# Reading a nanobody interface on a nucleotidyltransferase domain

This site poses a problem of mixed chemistry. Hydrophobic side chains from the target's helices, strands and loops lie alongside a cluster of aspartates and a scattering of other charges. A binder has to cover the greasy surface without stranding charged groups away from water or a partner.

The target is a polymerase beta nucleotidyltransferase domain-containing protein from Clostridium beijerinckii, possibly just one domain of it. Every structure and outcome here reflects a computer's prediction, and none comes from an experiment.

Target sequence: MMDKNLLIMNLKNMMIGLCPDEKFNGISLYLFGSSIKAISSFKDIDIILIYNKKYNNINSIINLRKNMIEYWRKECDIVLDIILLDTCEEREVKFIKKTKAEIIYSK

Starting nanobody (VHH): QVQLVESGGGLVQPGGSLRLSCVASGFTISTDIMNWFRQAPGKEREFVAGVLVSKGITYYADSVKGRFTVSRDDAKNTVYLQMNSLKPEDTGVYYCKRIDPKTQESLWGQGTQVTVSS

Predicted complex (target, then binder):
Amino acid sequence: MMDKNLLIMNLKNMMIGLCPDEKFNGISLYLFGSSIKAISSFKDIDIILIYNKKYNNINSIINLRKNMIEYWRKECDIVLDIILLDTCEEREVKFIKKTKAEIIYSK
Amino acid sequence: QVQLVESGGGLVQPGGSLRLSCVASGFTISTDIMNWFRQAPGKEREFVAGVLVSKGITYYADSVKGRFTVSRDDAKNTVYLQMNSLKPEDTGVYYCKRIDPKTQESLWGQGTQVTVSS
Repeated sequence: MMDKNLLIMNLKNMMIGLCPDEKFNGISLYLFGSSIKAISSFKDIDIILIYNKKYNNINSIINLRKNMIEYWRKECDIVLDIILLDTCEEREVKFIKKTKAEIIYSK
Repeated sequence: QVQLVESGGGLVQPGGSLRLSCVASGFTISTDIMNWFRQAPGKEREFVAGVLVSKGITYYADSVKGRFTVSRDDAKNTVYLQMNSLKPEDTGVYYCKRIDPKTQESLWGQGTQVTVSS
């Protein structure tokens, strides 16, 4: 059984492992959607990766998303659904506020 | 050729309703982010409403919440914007925008004019 606190810790550890200091600046990860109470429920984990285009090549961000999905599949059966938004897109839409998303990681 | 085509705009009185359509061709709207924007003369384009298609999650600008509704018809590859209780400040050209989930590139429609005037 994985509660929300353990989920958040695992997501933070994933990001620390995948985001070396030199490569990804101006990124943040948010959790939104339903709570996860049990791994056996096969719920989707919905996350938003916000990135600043000024500091990040888009191909590197797309590759980071791929690596996050692969990392997560090795660790558990719950599907990781990742939405990418740049900071301009988020400013226009304010998706974080509208979904009441919770910050997990920022660099 | 991929494209988005808006339709359904027109002239309407304050308090009236319109339904805009955004028809996608050259791709299927199954995992996309589909947003509506509008632009009044002399103003910057502003966000109105959107949908994360794969999850069915809709979201709205504060100025239209409770009056506008986003919906979709997957069989027709179309996203709709139902606009109720229209006000003169809703006047503008309405655009739909797609974010390609694979490339993160934006695709814009040509726009449809909405005019709310007595």

Numbering is sequential along each chain and follows no antibody scheme. All mutations are in the binder, and each variant is compared with the baseline, the best design up to that point.

## CDR2 and the surrounding contacts

The first variant pairs Tyr59Asn with Ser106Gly and is predicted to be severely damaging. In the starting design, binder Tyr59 in CDR2 lies against target Val93, Phe95 and Lys98, while binder Ser106 in CDR3 only grazes target Glu89. The variant has no reliable docked position. Exchanging a broad ring for a small amide is the likelier cause, although the mutations are not separated here.

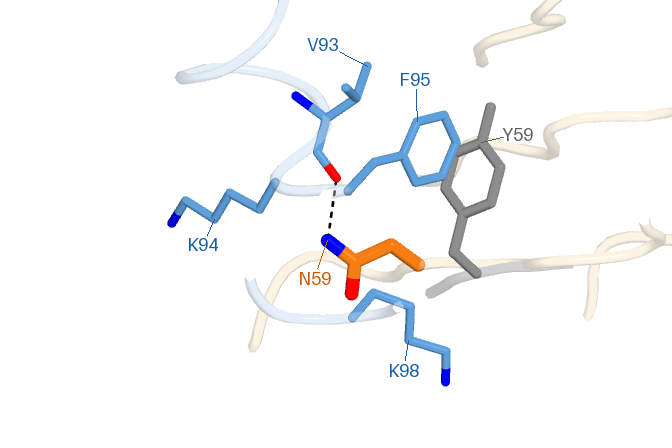
Tyr59Asn beside target Val93, Lys94, Phe95 and Lys98, with the old side chain gray, the new one orange and target residues blue. In every panel, a dashed line is a polar contact in that particular model; the text follows the consensus of the predictions, so the two can differ.

Ile33Val, Lys55Asn and Thr103Ala together are also predicted to do heavy damage. Binder Ile33 in CDR1 and Thr103 in CDR3 make only marginal contacts, but binder Lys55 in CDR2 forms salt bridges with target Asp44, Asp46 and Asp81. Asparagine is shorter and neutral, which may explain why no convincing complex emerges.

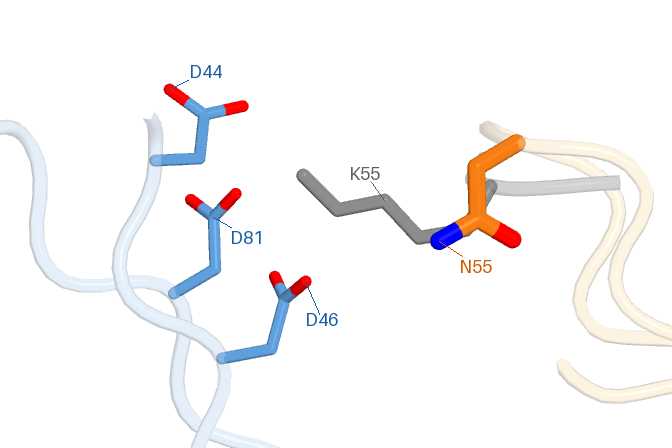
Lys55Asn, overlaid on the baseline pose, with target Asp44, Asp46 and Asp81.

On its own, Tyr59Glu is predicted to be strongly damaging. The binder's placement becomes uncertain, and here a single position is responsible. Glutamate could in principle pair with target Lys98, but it probably makes a poor substitute for a ring against target Val93 and Phe95.

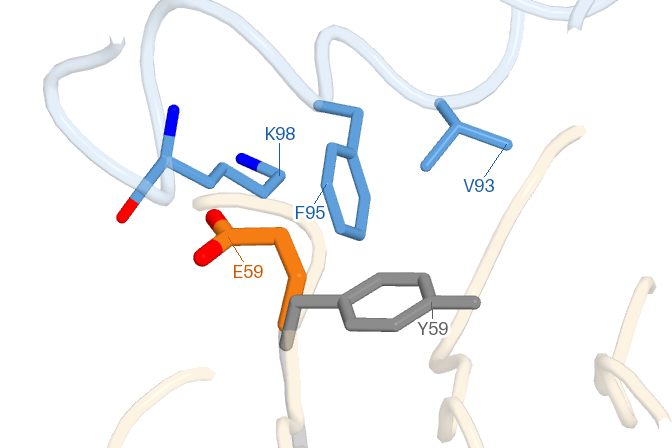
Tyr59Glu, overlaid on the baseline pose, with target Val93, Phe95 and Lys98.

Combining Ile33Gly with Tyr59Thr is predicted to be highly damaging. Glycine removes the binder's light touch on target Ile83 and Leu85, and threonine offers target Phe95 and its neighbours much less surface than tyrosine. Either loss could contribute to the lack of a settled pose.

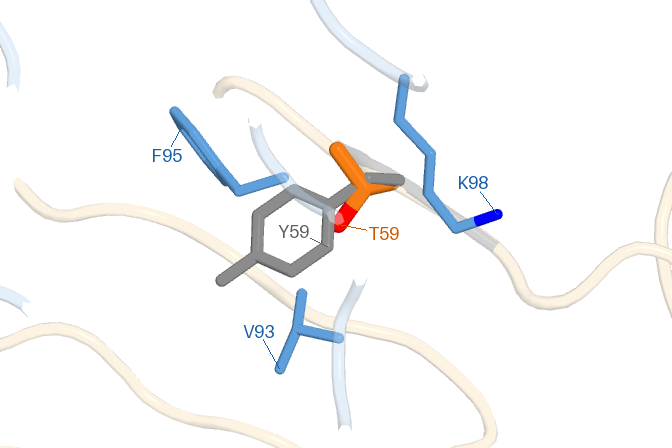
Tyr59Thr, overlaid on the baseline pose, with target Val93, Phe95 and Lys98.

For Tyr59Lys with Pro101Ala and Gln104Glu, the prediction is again severe damage. In the baseline's CDR3, the Pro101 backbone hydrogen-bonds to target Arg65, and Gln104 rests on target Ile58 and Leu84. The variant brings charges to hydrophobic contacts and loosens the loop by removing proline. Without a dependable pose these effects cannot be untangled, and the starting design remains the baseline.

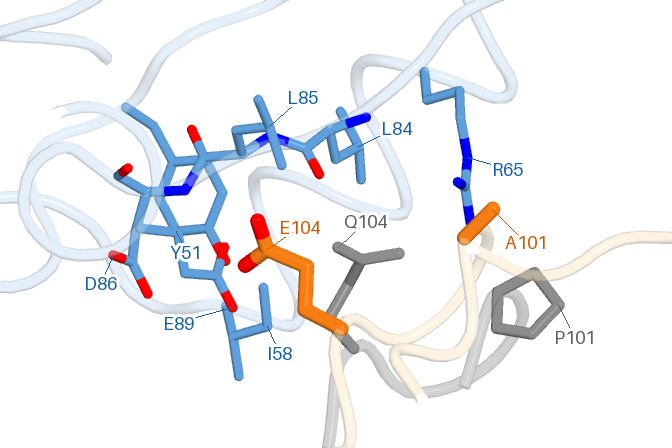
Pro101Ala and Gln104Glu, overlaid on the baseline pose, with target residues including Ile58, Arg65 and Leu84.

## CDR1, CDR3 and their neighbours

Lys102Ile is predicted to be tolerated, with essentially no change, and is not kept. Binder Lys102 in CDR3 only brushes target Ile62 and Arg65. The isoleucine hydrogen-bonds to target Arg65 through its backbone, which needs no particular side chain. The lysine's charge appears to contribute little.

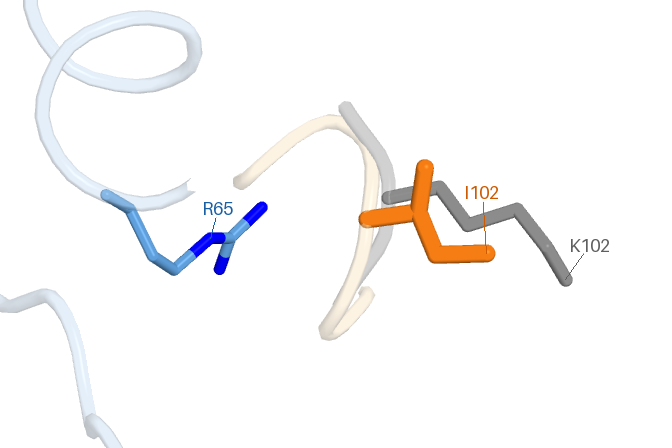
Lys102Ile next to target Arg65.

Ile33Met is predicted to be advantageous and enters the baseline. Where binder Ile33 scarcely reaches target Ile83 and Leu85, methionine settles against target Leu85 and Phe95. Isoleucine branches close to the backbone, whereas methionine is longer and more flexible. That reach probably lets it fill hydrophobic space without adding a polar group that needs a partner.

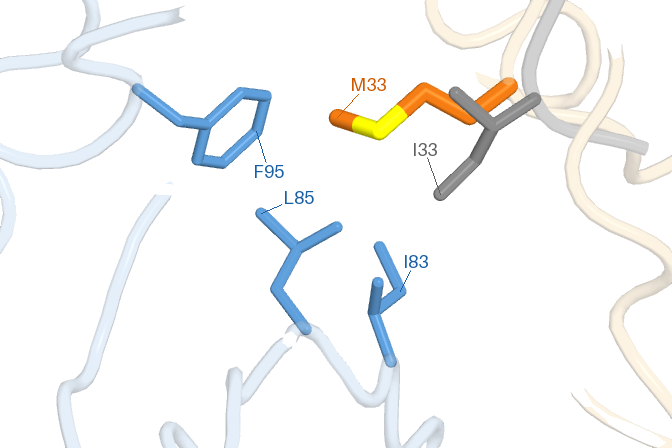
Ile33Met among target Ile83, Leu85 and Phe95.

A variant carrying Lys55Gln, Ile57Gln and Gln104Trp is predicted to be very damaging. It removes the binder's charge facing the target aspartates, makes the CDR2 contact with target Phe32 polar, and puts a bulky ring near target Ile58 and Leu84. No credible pose results, so tryptophan's own effect is unknown.

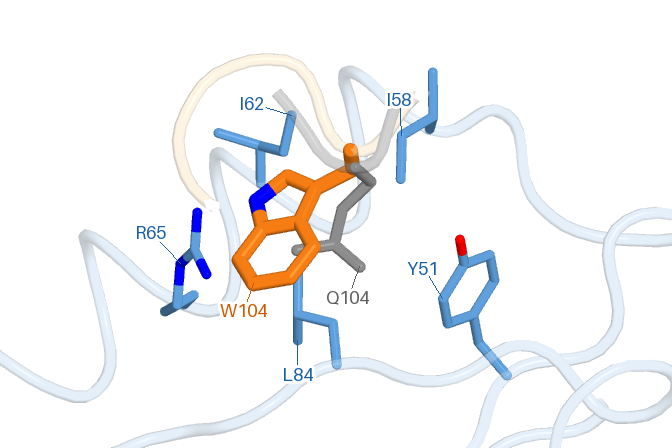
Gln104Trp, overlaid on the baseline pose, with target Tyr51, Ile58, Ile62, Arg65 and Leu84.

Asn35Arg with Lys55Thr is likewise predicted to cause major damage, and the binder finds no consistent placement. Binder Asn35 in CDR1 sits at the edge of contact with target Val93, where a long, charged arginine may fit badly. Threonine, meanwhile, cannot replace the salt bridges from binder Lys55 to the aspartates.

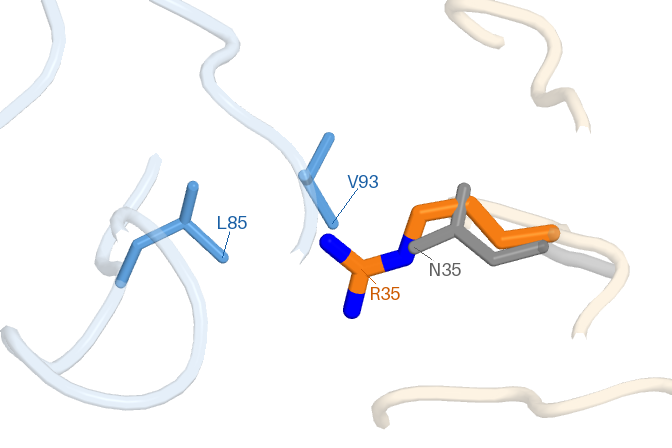
Asn35Arg, overlaid on the baseline pose, with target Leu85 and Val93.

Asn35Ile together with Lys102Tyr is predicted to be advantageous, and both join Met33 in the baseline. Binder Ile35 makes a firmer contact with target Val93. Binder Tyr102 keeps the backbone hydrogen bond to target Arg65, adds a hydrogen bond to target Asp81 and lays its ring on target Ile83. Tyrosine suits such a boundary between greasy and charged surface, although this variant cannot divide the credit.

Other contacts shift too. Binder Tyr59 trades packing on target Val93 for a hydrogen bond to its backbone, and binder Phe47 and Tyr59 both meet target Lys94.

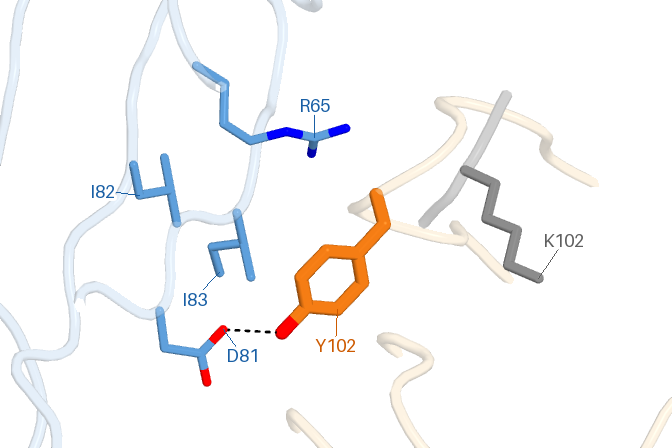
Lys102Tyr with target Arg65, Asp81, Ile82 and Ile83, with the old binder overlaid on the new pose.

## CDR3 along the target strand

The prediction for Ile99Leu is neutral: it is tolerated, but the baseline keeps isoleucine. Both binder side chains lie against target Leu85 and Glu89. They have the same size and similar hydrophobicity, so this spot seems indifferent to where the chain branches.

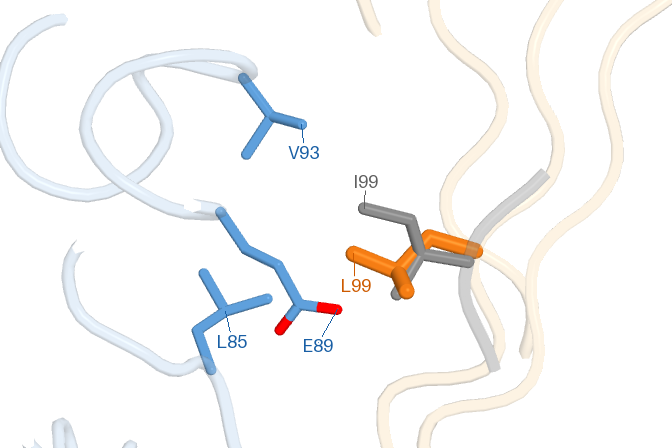
Ile99Leu with target Leu85, Glu89 and Val93.

Pro101Tyr is predicted to be damaging. In the current baseline, binder Pro101 rests on target Ile83 and shares a backbone-to-backbone hydrogen bond with target Leu84. Tyrosine instead contacts target Arg65 through both packing and a backbone hydrogen bond, while binder Phe47, Leu52 and Lys55 each lose some packing. Proline's compact, rigid ring may be what holds the loop close to the strand.

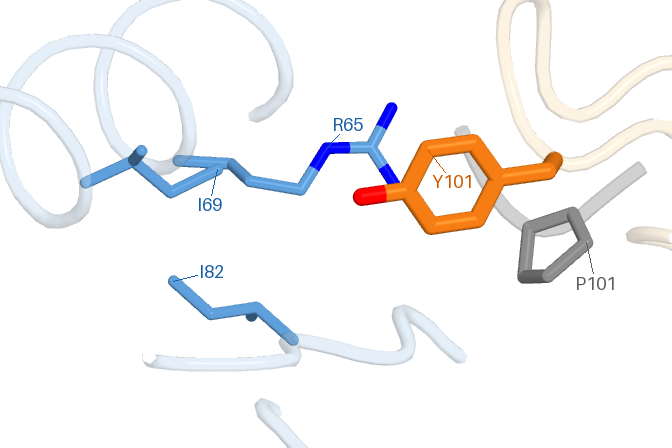
Pro101Tyr with target Arg65, Ile69 and Ile82, with the old binder overlaid on the new pose.

Tyr102Ala is predicted to be sharply damaging. Alanine retains the backbone bond to target Arg65 but loses the contacts with target Asp81 and Ile83. Binder Pro101 also leaves the strand, and binder Gln104 loses its hydrogen bond to target Tyr51. This mutation isolates the tyrosine side chain's value in this baseline and suggests that it helps position the surrounding loop.

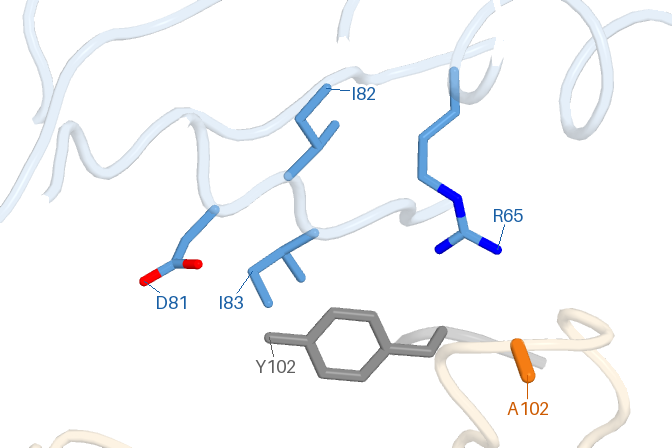
Tyr102Ala with target Arg65, Asp81, Ile82 and Ile83.

## CDR2 and the rim of the site

By itself, Lys55Ile is predicted to be severely damaging, leaving no trustworthy pose. In this baseline, binder Lys55 lies against target Asp46 and forms salt bridges with it and target Asp81. Isoleucine offers hydrocarbon but neither the reach nor the charge. Together with the asparagine, glutamine and threonine variants, this points to a need for a long, positive side chain.

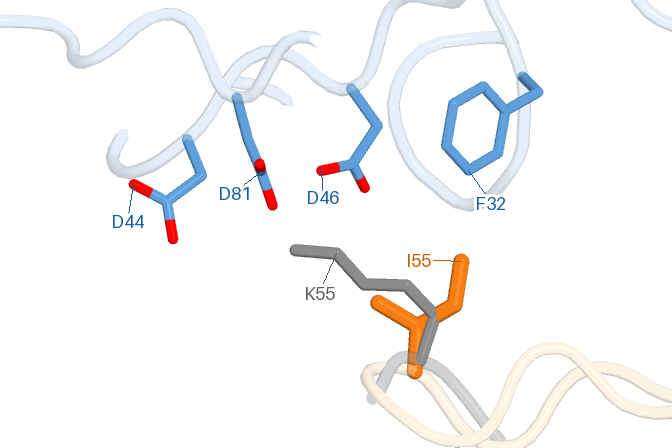
Lys55Ile, overlaid on the baseline pose, with target Phe32, Asp44, Asp46 and Asp81.

Leu52Ile with Tyr59Phe is predicted to be highly damaging. At binder position 52 in CDR2, isoleucine meets the same target residues as leucine: Phe32, Ile83 and Phe95. Binder Phe59 packs against target Val93, Phe95 and Lys98, but loses the hydrogen bond to the Val93 backbone and the contacts with target Lys94 and Thr99. Binder Lys97 switches from target Glu92 to Glu89, and binder Ile99 slips off target Leu85. These shifts do not clearly explain so large a penalty, and neither mutation can be blamed alone.

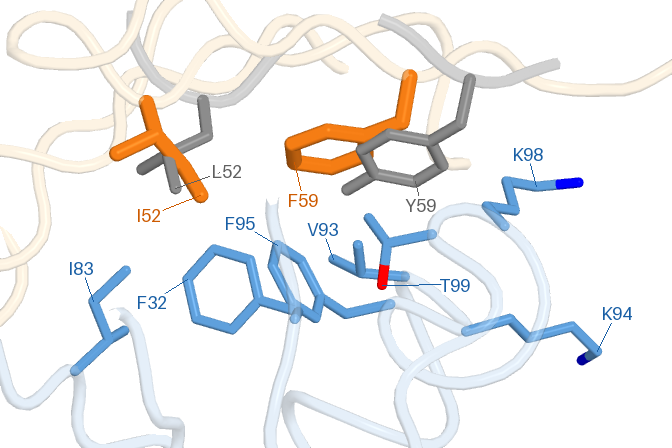
Leu52Ile and Tyr59Phe with target residues including Phe32, Ile83, Val93, Phe95 and Lys98.

Ile35Asn, Asp100Asn and Gln104Gly together are predicted to be advantageous and form the new baseline. Binder position 35 reverts to asparagine and its faint contact with target Val93. Position 100 in CDR3 has no lasting target contact before or after. Glycine gives up binder Gln104's hydrogen bond to target Tyr51 and most of its packing there and on target Ile58 and Leu84.

Elsewhere, binder Tyr102 gains packing on target Arg65, and binder Phe47 moves from target Lys94 to Lys98. Binder Tyr59 returns to packing on target Val93 without the hydrogen bond, so that bond appears dispensable. The contacts alone do not account for the gain. A more flexible, less negative CDR3 may seat better, but no mutation is isolated.

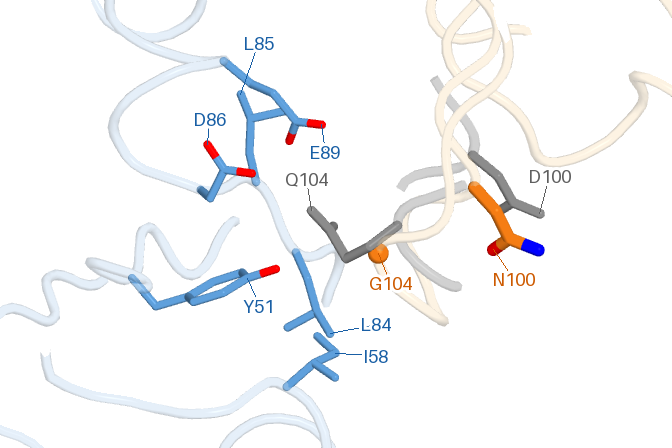
Asp100Asn and Gln104Gly with target residues including Tyr51, Ile58, Leu84 and Glu89.

## What the site asks of a binder

That baseline is the best design overall, with a confidently modelled interface and a large predicted advantage over the start. It carries Ile33Met, Asp100Asn, Lys102Tyr and Gln104Gly.

Final sequence: QVQLVESGGGLVQPGGSLRLSCVASGFTISTDMMNWFRQAPGKEREFVAGVLVSKGITYYADSVKGRFTVSRDDAKNTVYLQMNSLKPEDTGVYYCKRINPYTGESLWGQGTQVTVSS

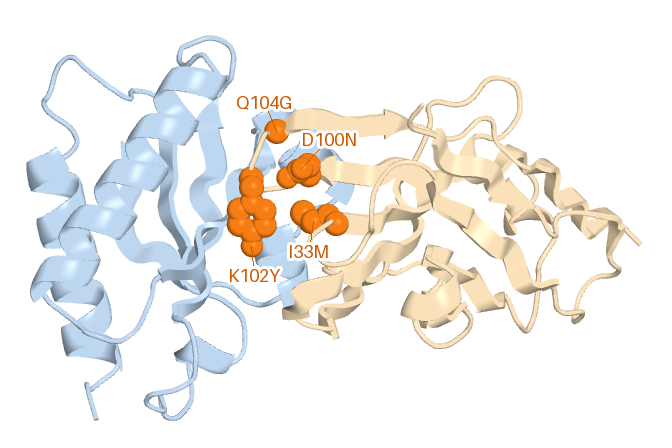
The whole final complex, with the target pale blue, the binder pale orange and side chains that differ from the start as orange spheres.

The predictions favor a long, positive side chain at binder position 55, facing target Asp46 and Asp81, and tyrosine at 59, across target Val93, Phe95 and Lys98. They favor methionine's flexible reach at binder position 33, toward target Leu85 and Phe95. In CDR3 they favor Pro101 against the target strand at Ile83 and Leu84, and Tyr102 spanning target Arg65, Asp81 and Ile83. Binder position 99 accepts isoleucine or leucine, and the best design needs no side chain at 104.

Supporting contacts come from binder Leu52 and Ile57 on target Phe32, framework Phe47 on target Val93 and Lys98, and framework Phe37 and CDR3 Lys97 at target Glu92, though none is tested alone.

In the binder, the predictions argue against neutralizing position 55, putting a small or charged residue at 59, replacing Pro101 with a bulky ring, or trimming Tyr102. Even the conservative-looking pair Leu52Ile and Tyr59Phe is best avoided.